# A nanobody against a Pseudomonas DUF7683 domain

A helical valine, with two alanines and a glutamate nearby, marks this site on a DUF7683 domain-containing protein from Pseudomonas. The binder is a nanobody. Nothing here is measured in a lab: structures and outcomes alike come from computation.

Target sequence: MKYIIEAFDKKTEFLAFKVNLPDGYDSQLAQIMKWTLLPRGGEGYNMTMDQIAAIEVIAGRPFYDDAHIFQITSKA

Starting nanobody: QVQLVESGGGLVQAGGSLRLSCAASGSGFIIEYVGWYRQAPGKQRDFLAVIQLGGSTVYADSVKGRFTISRDNAKNTAYLQMNSLKVEDTAVYYCAAIAIGLVRKFYWGQGTQVTVSS

Backbone model:
């Protein structure tokens, strides 16, 4: 499963940018997101600041800013 | 300004153990998350483990059951206990942290070498 962080501009609501997450962290992402079932693909999930911070550590770089709304999505 | 300093690396025989430390220095911040990474020569830097302020942890599958992350908030220090070490664990180990002071910022340590001999 491929996981992608999508950033939407707060004012326009358009997708502004994406961050691809490294492969192989399905169970870790499920733990952070508190998913009881792994995503099937296409679902978007809002994240809390604690969840964003944990995912930034997995990504190995910061991506958060206060001008965007962030979701984690999945693709098969 | 936060500085992260790793220590505890060195040479160890396969099957052995090492404990790495990541000490955060500075003032006026709270360490929200601490993570550990490693990088072998010619490879990309790999995530190993992360621990949040409240003690919740996440591990990469490759080290689950062998490595344990912990933190001592009074000392602003995180630890990586590495057991059952293998030659393939040879790498430079880096800590990283997300610290909140006036701004929220991601910090890297400078790394510590771990060498596992057969």
């Amino acid at each position: 499963m491929k996981y992608i962080i999508e950033a939407f501009d707060k004012k326009t609501e358009f997708l502004a940018f994406k961050v691809n997450l490294p492969d192989g962290y399905d169970s870790q992402l499920a733990q952070i997101m508190k998913w009881t079932l792994l995503p099937r693909g296409g679902e978007g999930y809002n994240m809390t600041m604690d969840q964003i911070a944990a995912i930034e550590v997995i990504a190995g770089r910061p991506f958060y800013d206060d001008a965007h709304i962030f979701q984690i999505t999945s693709k098969a | 300004q936060v500085q992260l300093v790793e220590s505890g690396g060195g040479l160890v025989q396969a099957g052995g153990s090492l404990r790495l430390s990541c000490a955060a220095s500075g003032s006026g911040f709270i360490i929200e998350y601490v993570g550990w990474y490693r990088q072998a020569p010619g490879k990309q830097r790999d995530f190993l483990a992360v621990i949040q302020l409240g003690g919740s942890t996440v591990y990469a599958d490759s080290v689950k059951g062998r490595f344990t992350i912990s933190r001592d908030n009074a000392k602003n220090t995180a630890y990586l206990q590495m057991n059952s070490l293998k030659v393939e664990d040879t790498a430079v180990y880096y800590c990283a942290a997300i610290a909140i002071g006036l701004v929220r910022k991601f910090y890297w340590g400078q790394g510590t070498q771990v060498t596992v001999s057969s």

Numbering runs sequentially along each chain, not by an antibody scheme. Initially, binder Y37, F47 and F106 rest on target V57, binder Y33 meets target A53, and binder R104 forms a salt bridge with target E56. Each mutant is built on and compared with the incumbent, the best design so far.

## Mutant 1

Binder G35 in CDR1 grazes target V57. What does G35W do?

Prediction: It is very damaging, and no reliable pose emerges. Glycine probably leaves room for the target helix that tryptophan's bulky rings would fill. The starting design remains the incumbent.

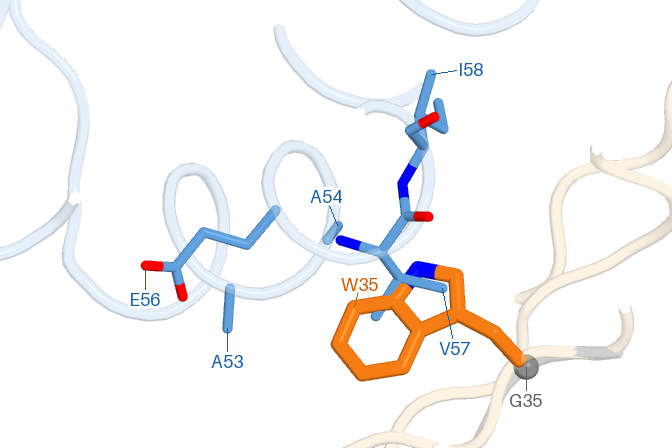
G35W overlaid on the incumbent's pose near target A53, A54 and V57, with the old side chain gray, the new one orange and target residues blue. Dashes in these pictures mark polar contacts in a single prediction; the discussion ignores those that don't recur across predictions.

## Mutant 2

Binder E32 in CDR1 brushes target M49. How does E32L fare?

Prediction: The mutant is a better predicted binder and becomes the incumbent. L32 finds no lasting contact, but binder I98 now packs against target E56. Removing a negative charge near acidic target D50 may help.

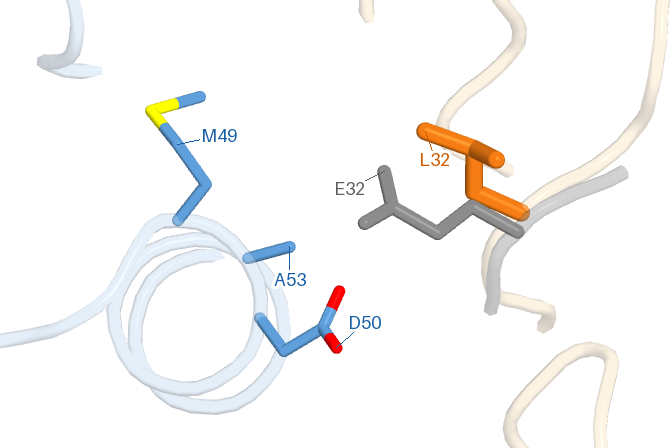
E32L beside target M49, D50 and A53.

## Mutant 3

The backbone of binder T57 in CDR2 hydrogen-bonds to target Q31. What follows from T57A?

Prediction: It is harmless but no improvement, so the incumbent stays. The bond survives, presumably because it needs no particular side chain. Binder V58 gains contact with target Q31, and binder F106 with target R61, to no evident benefit.

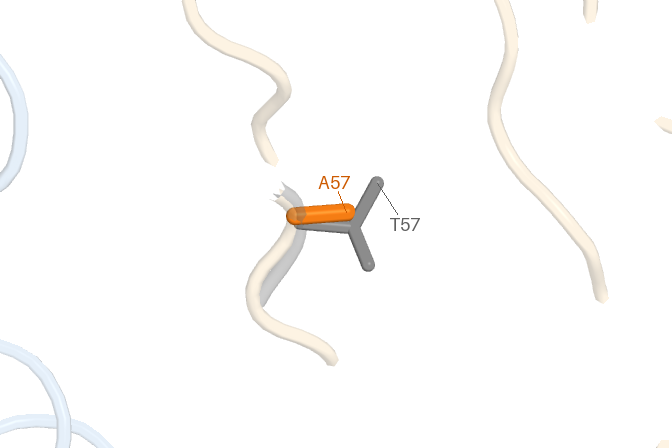
T57A, with no target residue close enough to draw.

## Mutant 4

Binder Y33 lies against target D50, A53 and A54 and hydrogen-bonds to the D50 backbone, while binder L32 and V103 lack steady contacts. What happens with L32E, Y33R and V103G?

Prediction: The mutant underperforms badly in silico, has no dependable pose and is dropped. Arginine may suit the nonpolar alanine patch poorly, and L32E reverses an earlier gain, but their effects cannot be separated from each other or from V103G.

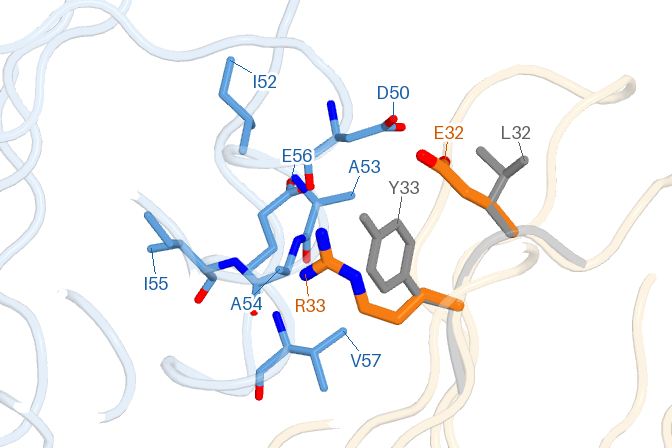
Y33R and L32E overlaid on the incumbent's pose near target D50, A53 and A54.

## Mutant 5

Binder Y33 holds those same contacts, binder V58 meets target Q28 and I32, and binder F106 covers target E56, V57, G60 and P62. How do Y33F, V58T and F106T perform?

Prediction: The set is very harmful and is discarded, with no trustworthy pose to inspect. Two hydrophobic side chains become polar as the tyrosine hydroxyl disappears, and any of these changes could contribute.

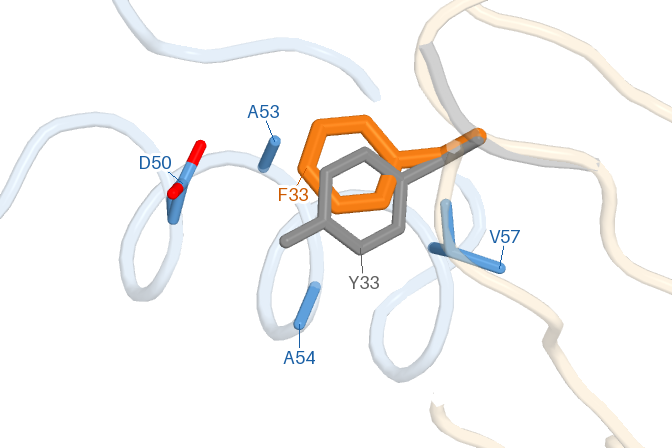
Y33F overlaid on the incumbent's pose near target D50, A53, A54 and V57.

## Mutant 6

Binder L53 in CDR2, and I100 and K105 in CDR3, have no stable contact with the target. What comes of L53R, I100V and K105R?

Prediction: This mutant outperforms the incumbent in silico and replaces it. None of the new side chains touches the target consistently, so contacts do not explain the gain.

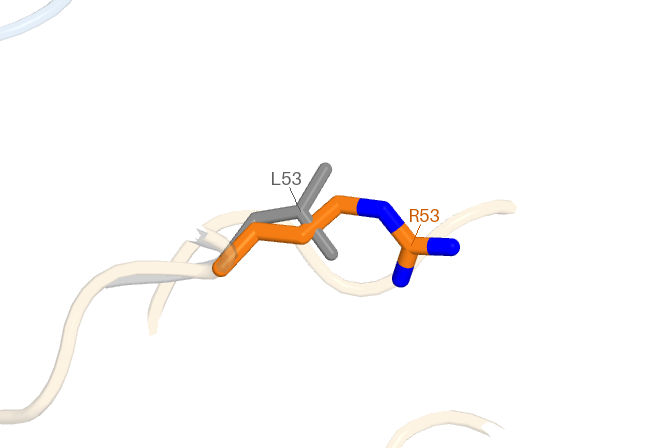
L53R, with no target residue within drawing range.

## Mutant 7

Binder Q52 just reaches target D50, while binder V103 and R105 make no lasting contact. What is the effect of Q52L, V103P and R105K?

Prediction: The result is a much poorer predicted binder and is set aside. Binder L52 packs on target A54 and binder K105 skims target P62. However, binder Y33 loses its hydrogen bond and its contact with target A54, and binder Y37 leaves target G60. Leucine may displace Y33, or proline may reshape CDR3.

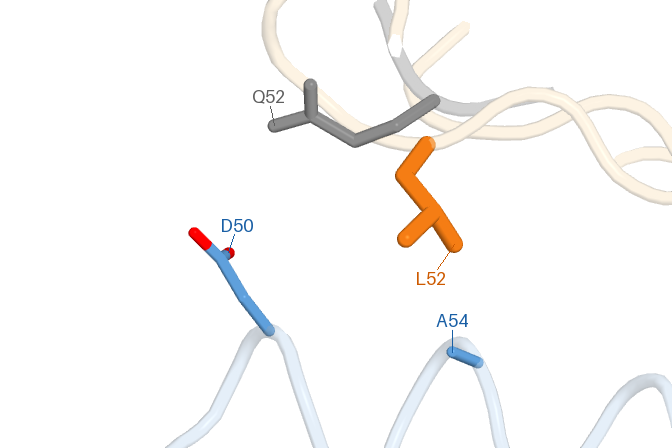
Q52L beside target D50 and A54.

## Mutant 8

Binder Y33 still hydrogen-bonds to the backbone of target D50 and packs against target D50, A53 and A54. How does Y33V alone fare?

Prediction: It is advantageous and is carried forward. V33 sits on target A53 and V57, while binder Q52 takes over the backbone bond and packs on target A54. Binder I98 and W108 lose contact with target V57 and G60, respectively. A compact hydrophobic side chain seems to fit this shallow patch while leaving Q52 room to approach.

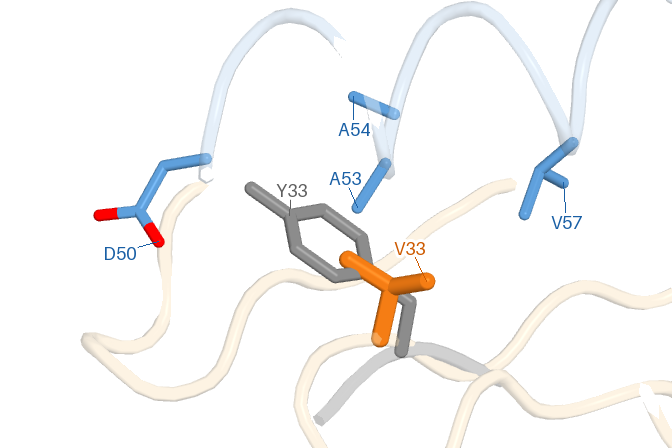
Y33V among target D50, A53, A54 and V57.

## Mutant 9

Binder F106 in CDR3 rests against target R61 and P62. What does F106N change?

Prediction: The mutant falls far below the incumbent in silico and is not kept. N106 retains only target P62. Binder V33 also loses target V57, and binder T57 its bond to target Q31. A small polar amide probably cannot replace the ring's broad surface, and the distant losses suggest that the whole interface shifts.

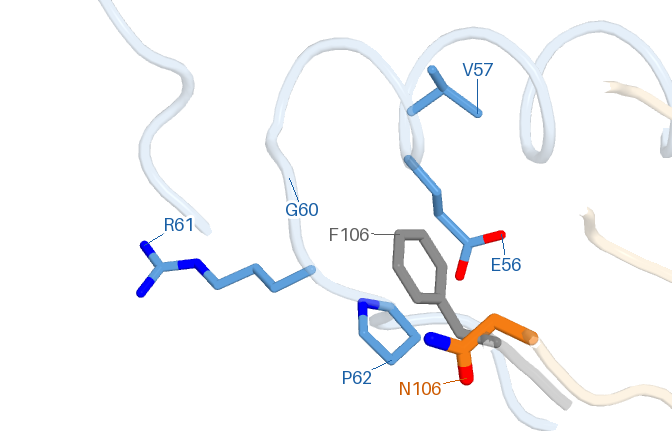
F106N near target V57, G60, R61 and P62.

## Mutant 10

Binder V50 touches target V57, and binder V58 meets target Q28, Q31 and I32. Binder R104 pairs with target E56 and leans on target Y64. What results from V50F, V58T and R104F?

Prediction: Together they are severely damaging, and the incumbent stands. Binder F50 spreads across target I32, A54, V57 and I58, and binder F104 across target M49, A53 and Y64. Yet the salt bridge vanishes, binder T58 keeps only target Q28, binder F47 loses target I58, and binder Q52 loses its hold. Added aromatic packing apparently cannot offset these losses.

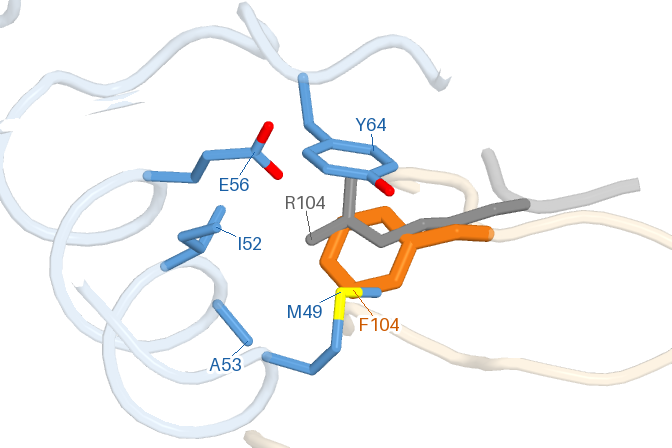
R104F near target M49, A53, E56 and Y64.

## Mutant 11

Binder G35 still lies at the edge of target V57. How does G35R perform?

Prediction: It is highly harmful, yields no credible pose and is dropped. Arginine is flexible and could in principle pair with target E56, but like tryptophan it probably has too little room here.

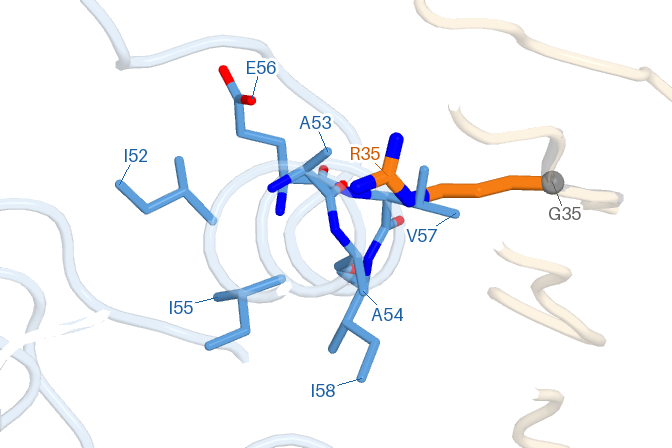
G35R overlaid on the incumbent's pose near target A53, E56 and V57.

## Mutant 12

Binder S56 in CDR2 has no regular partner on the target. What does S56N do?

Prediction: It is tolerated without gain, leaving the incumbent in place. N56 also makes no steady contact, as expected for a polar swap outside the packed interface.

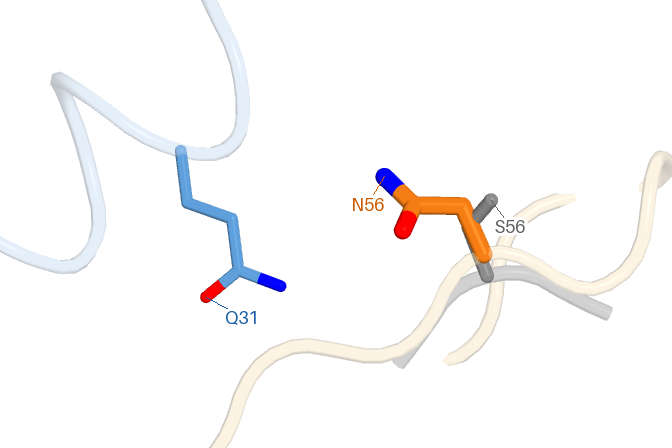
S56N near target Q31.

## Mutant 13

Binder Y59 in CDR2 hydrogen-bonds through its backbone to target Q28. What follows from Y59P?

Prediction: The mutant performs about as well as the incumbent in silico and is not adopted. The bond persists. Proline lacks a backbone NH, so the carbonyl presumably supplies it, and the aromatic ring appears dispensable.

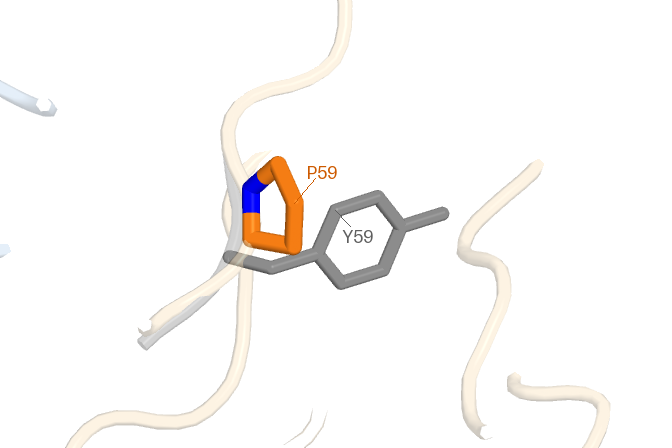
Y59P, with no target residue near enough to show.

## Mutant 14

Binder G35 and V50 border target V57, and binder R104 engages target E56 and Y64. How do G35N, V50F and R104T fare?

Prediction: This is a far poorer predicted binder, without a convincing pose, and it is discarded. Crowding around target V57 and removal of the salt bridge are both plausible causes, though neither is isolated.

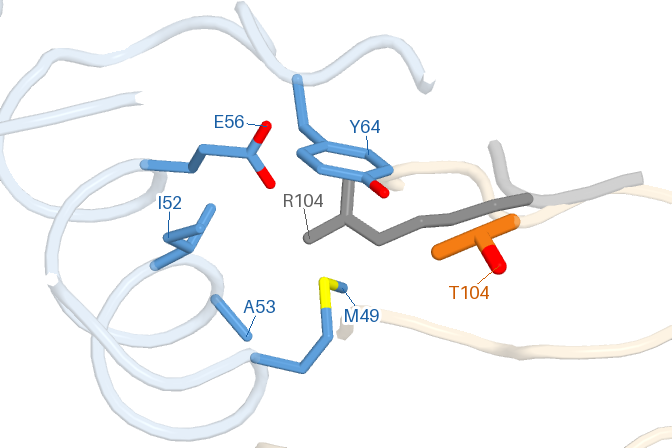
R104T near target A53, E56 and Y64.

## Mutant 15

Binder A99 in CDR3 makes no sustained contact with the target. What is the effect of A99F?

Prediction: The mutation is neutral, so the incumbent is unchanged. F99 finds no partner either, suggesting that the added bulk points away from the interface.

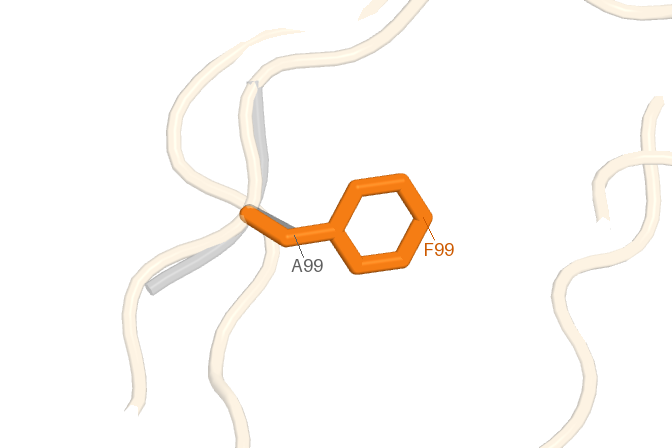
A99F, with no target residue close enough to appear.

## Mutant 16

Binder V50 packs on target V57, and binder I98 on target A53 and E56. Binder Q52 bonds to the backbone of target D50 and touches target A54. What comes of V50A, Q52R and I98L?

Prediction: The mutant underperforms by a wide margin in silico, gives no reliable pose and goes no further. Alanine may leave a gap, arginine may crowd the helix, and leucine's different branching may disturb packing. Their separate effects are unknown.

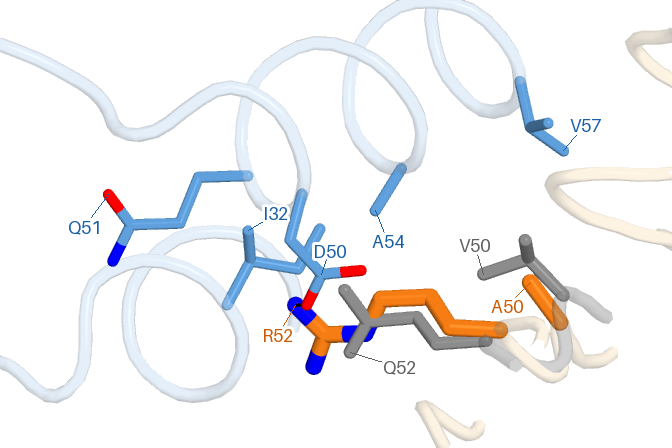
Q52R and V50A near target D50, A54 and V57.

## Mutant 17

Binder Q52 holds target D50 and A54, binder S56 has no steady contact, and binder T57 bonds through its backbone to target Q31. How do Q52D, S56N and T57A perform?

Prediction: The combination is helpful and becomes the incumbent. Binder D52 gives up the hydrogen bond and sits near the like-charged target D50, while binder A57 only brushes target Q31. However, binder R53 now forms a salt bridge with target D50. Binder V33 and V50 gain target A54, although V33 leaves target V57.

The shorter aspartate may let the helix settle differently while R53 offsets the repulsion. S56N and T57A are each neutral alone, which points toward Q52D, but that mutation is never tested by itself.

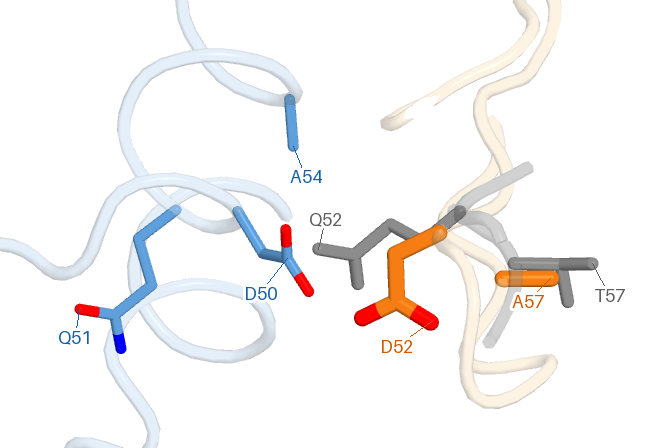
Q52D and T57A, with target D50, Q51 and A54.

## What the target wants

The best design comes from mutant 17 and is a far better predicted binder than the start, with a confidently modelled interface. It carries E32L, Y33V, Q52D, L53R, S56N, T57A, I100V and K105R.

Final nanobody: QVQLVESGGGLVQAGGSLRLSCAASGSGFIILVVGWYRQAPGKQRDFLAVIDRGGNAVYADSVKGRFTISRDNAKNTAYLQMNSLKVEDTAVYYCAAIAVGLVRRFYWGQGTQVTVSS

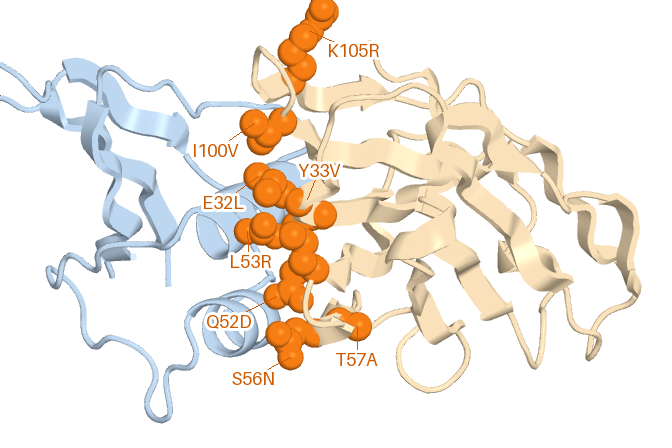
The final complex, with the target pale blue, the binder pale orange and side chains that differ from the start as orange spheres.

The predictions favor hydrophobic cover over target A53, A54, V57 and I58. Compact aliphatic side chains at binder 32, 33, 50 and 98 provide it, together with the framework aromatics Y37 and F47. Valine outperforms tyrosine at binder 33. Binder F106 extends the cover to target G60, R61 and P62, and binder V58 to target Q28, Q31 and I32.

At the edges, the favored design pairs binder R104 with target E56 and binder R53 with target D50, and binder D61 hydrogen-bonds to target Q28. Binder 56, 57, 59 and 99 tolerate the substitutions tried.

The clearest things to avoid are a large side chain in place of binder G35 and a small polar one in place of binder F106. Replacing binder V50, V58 or R104 also looks risky, although the predictions show this only in combination with other mutations.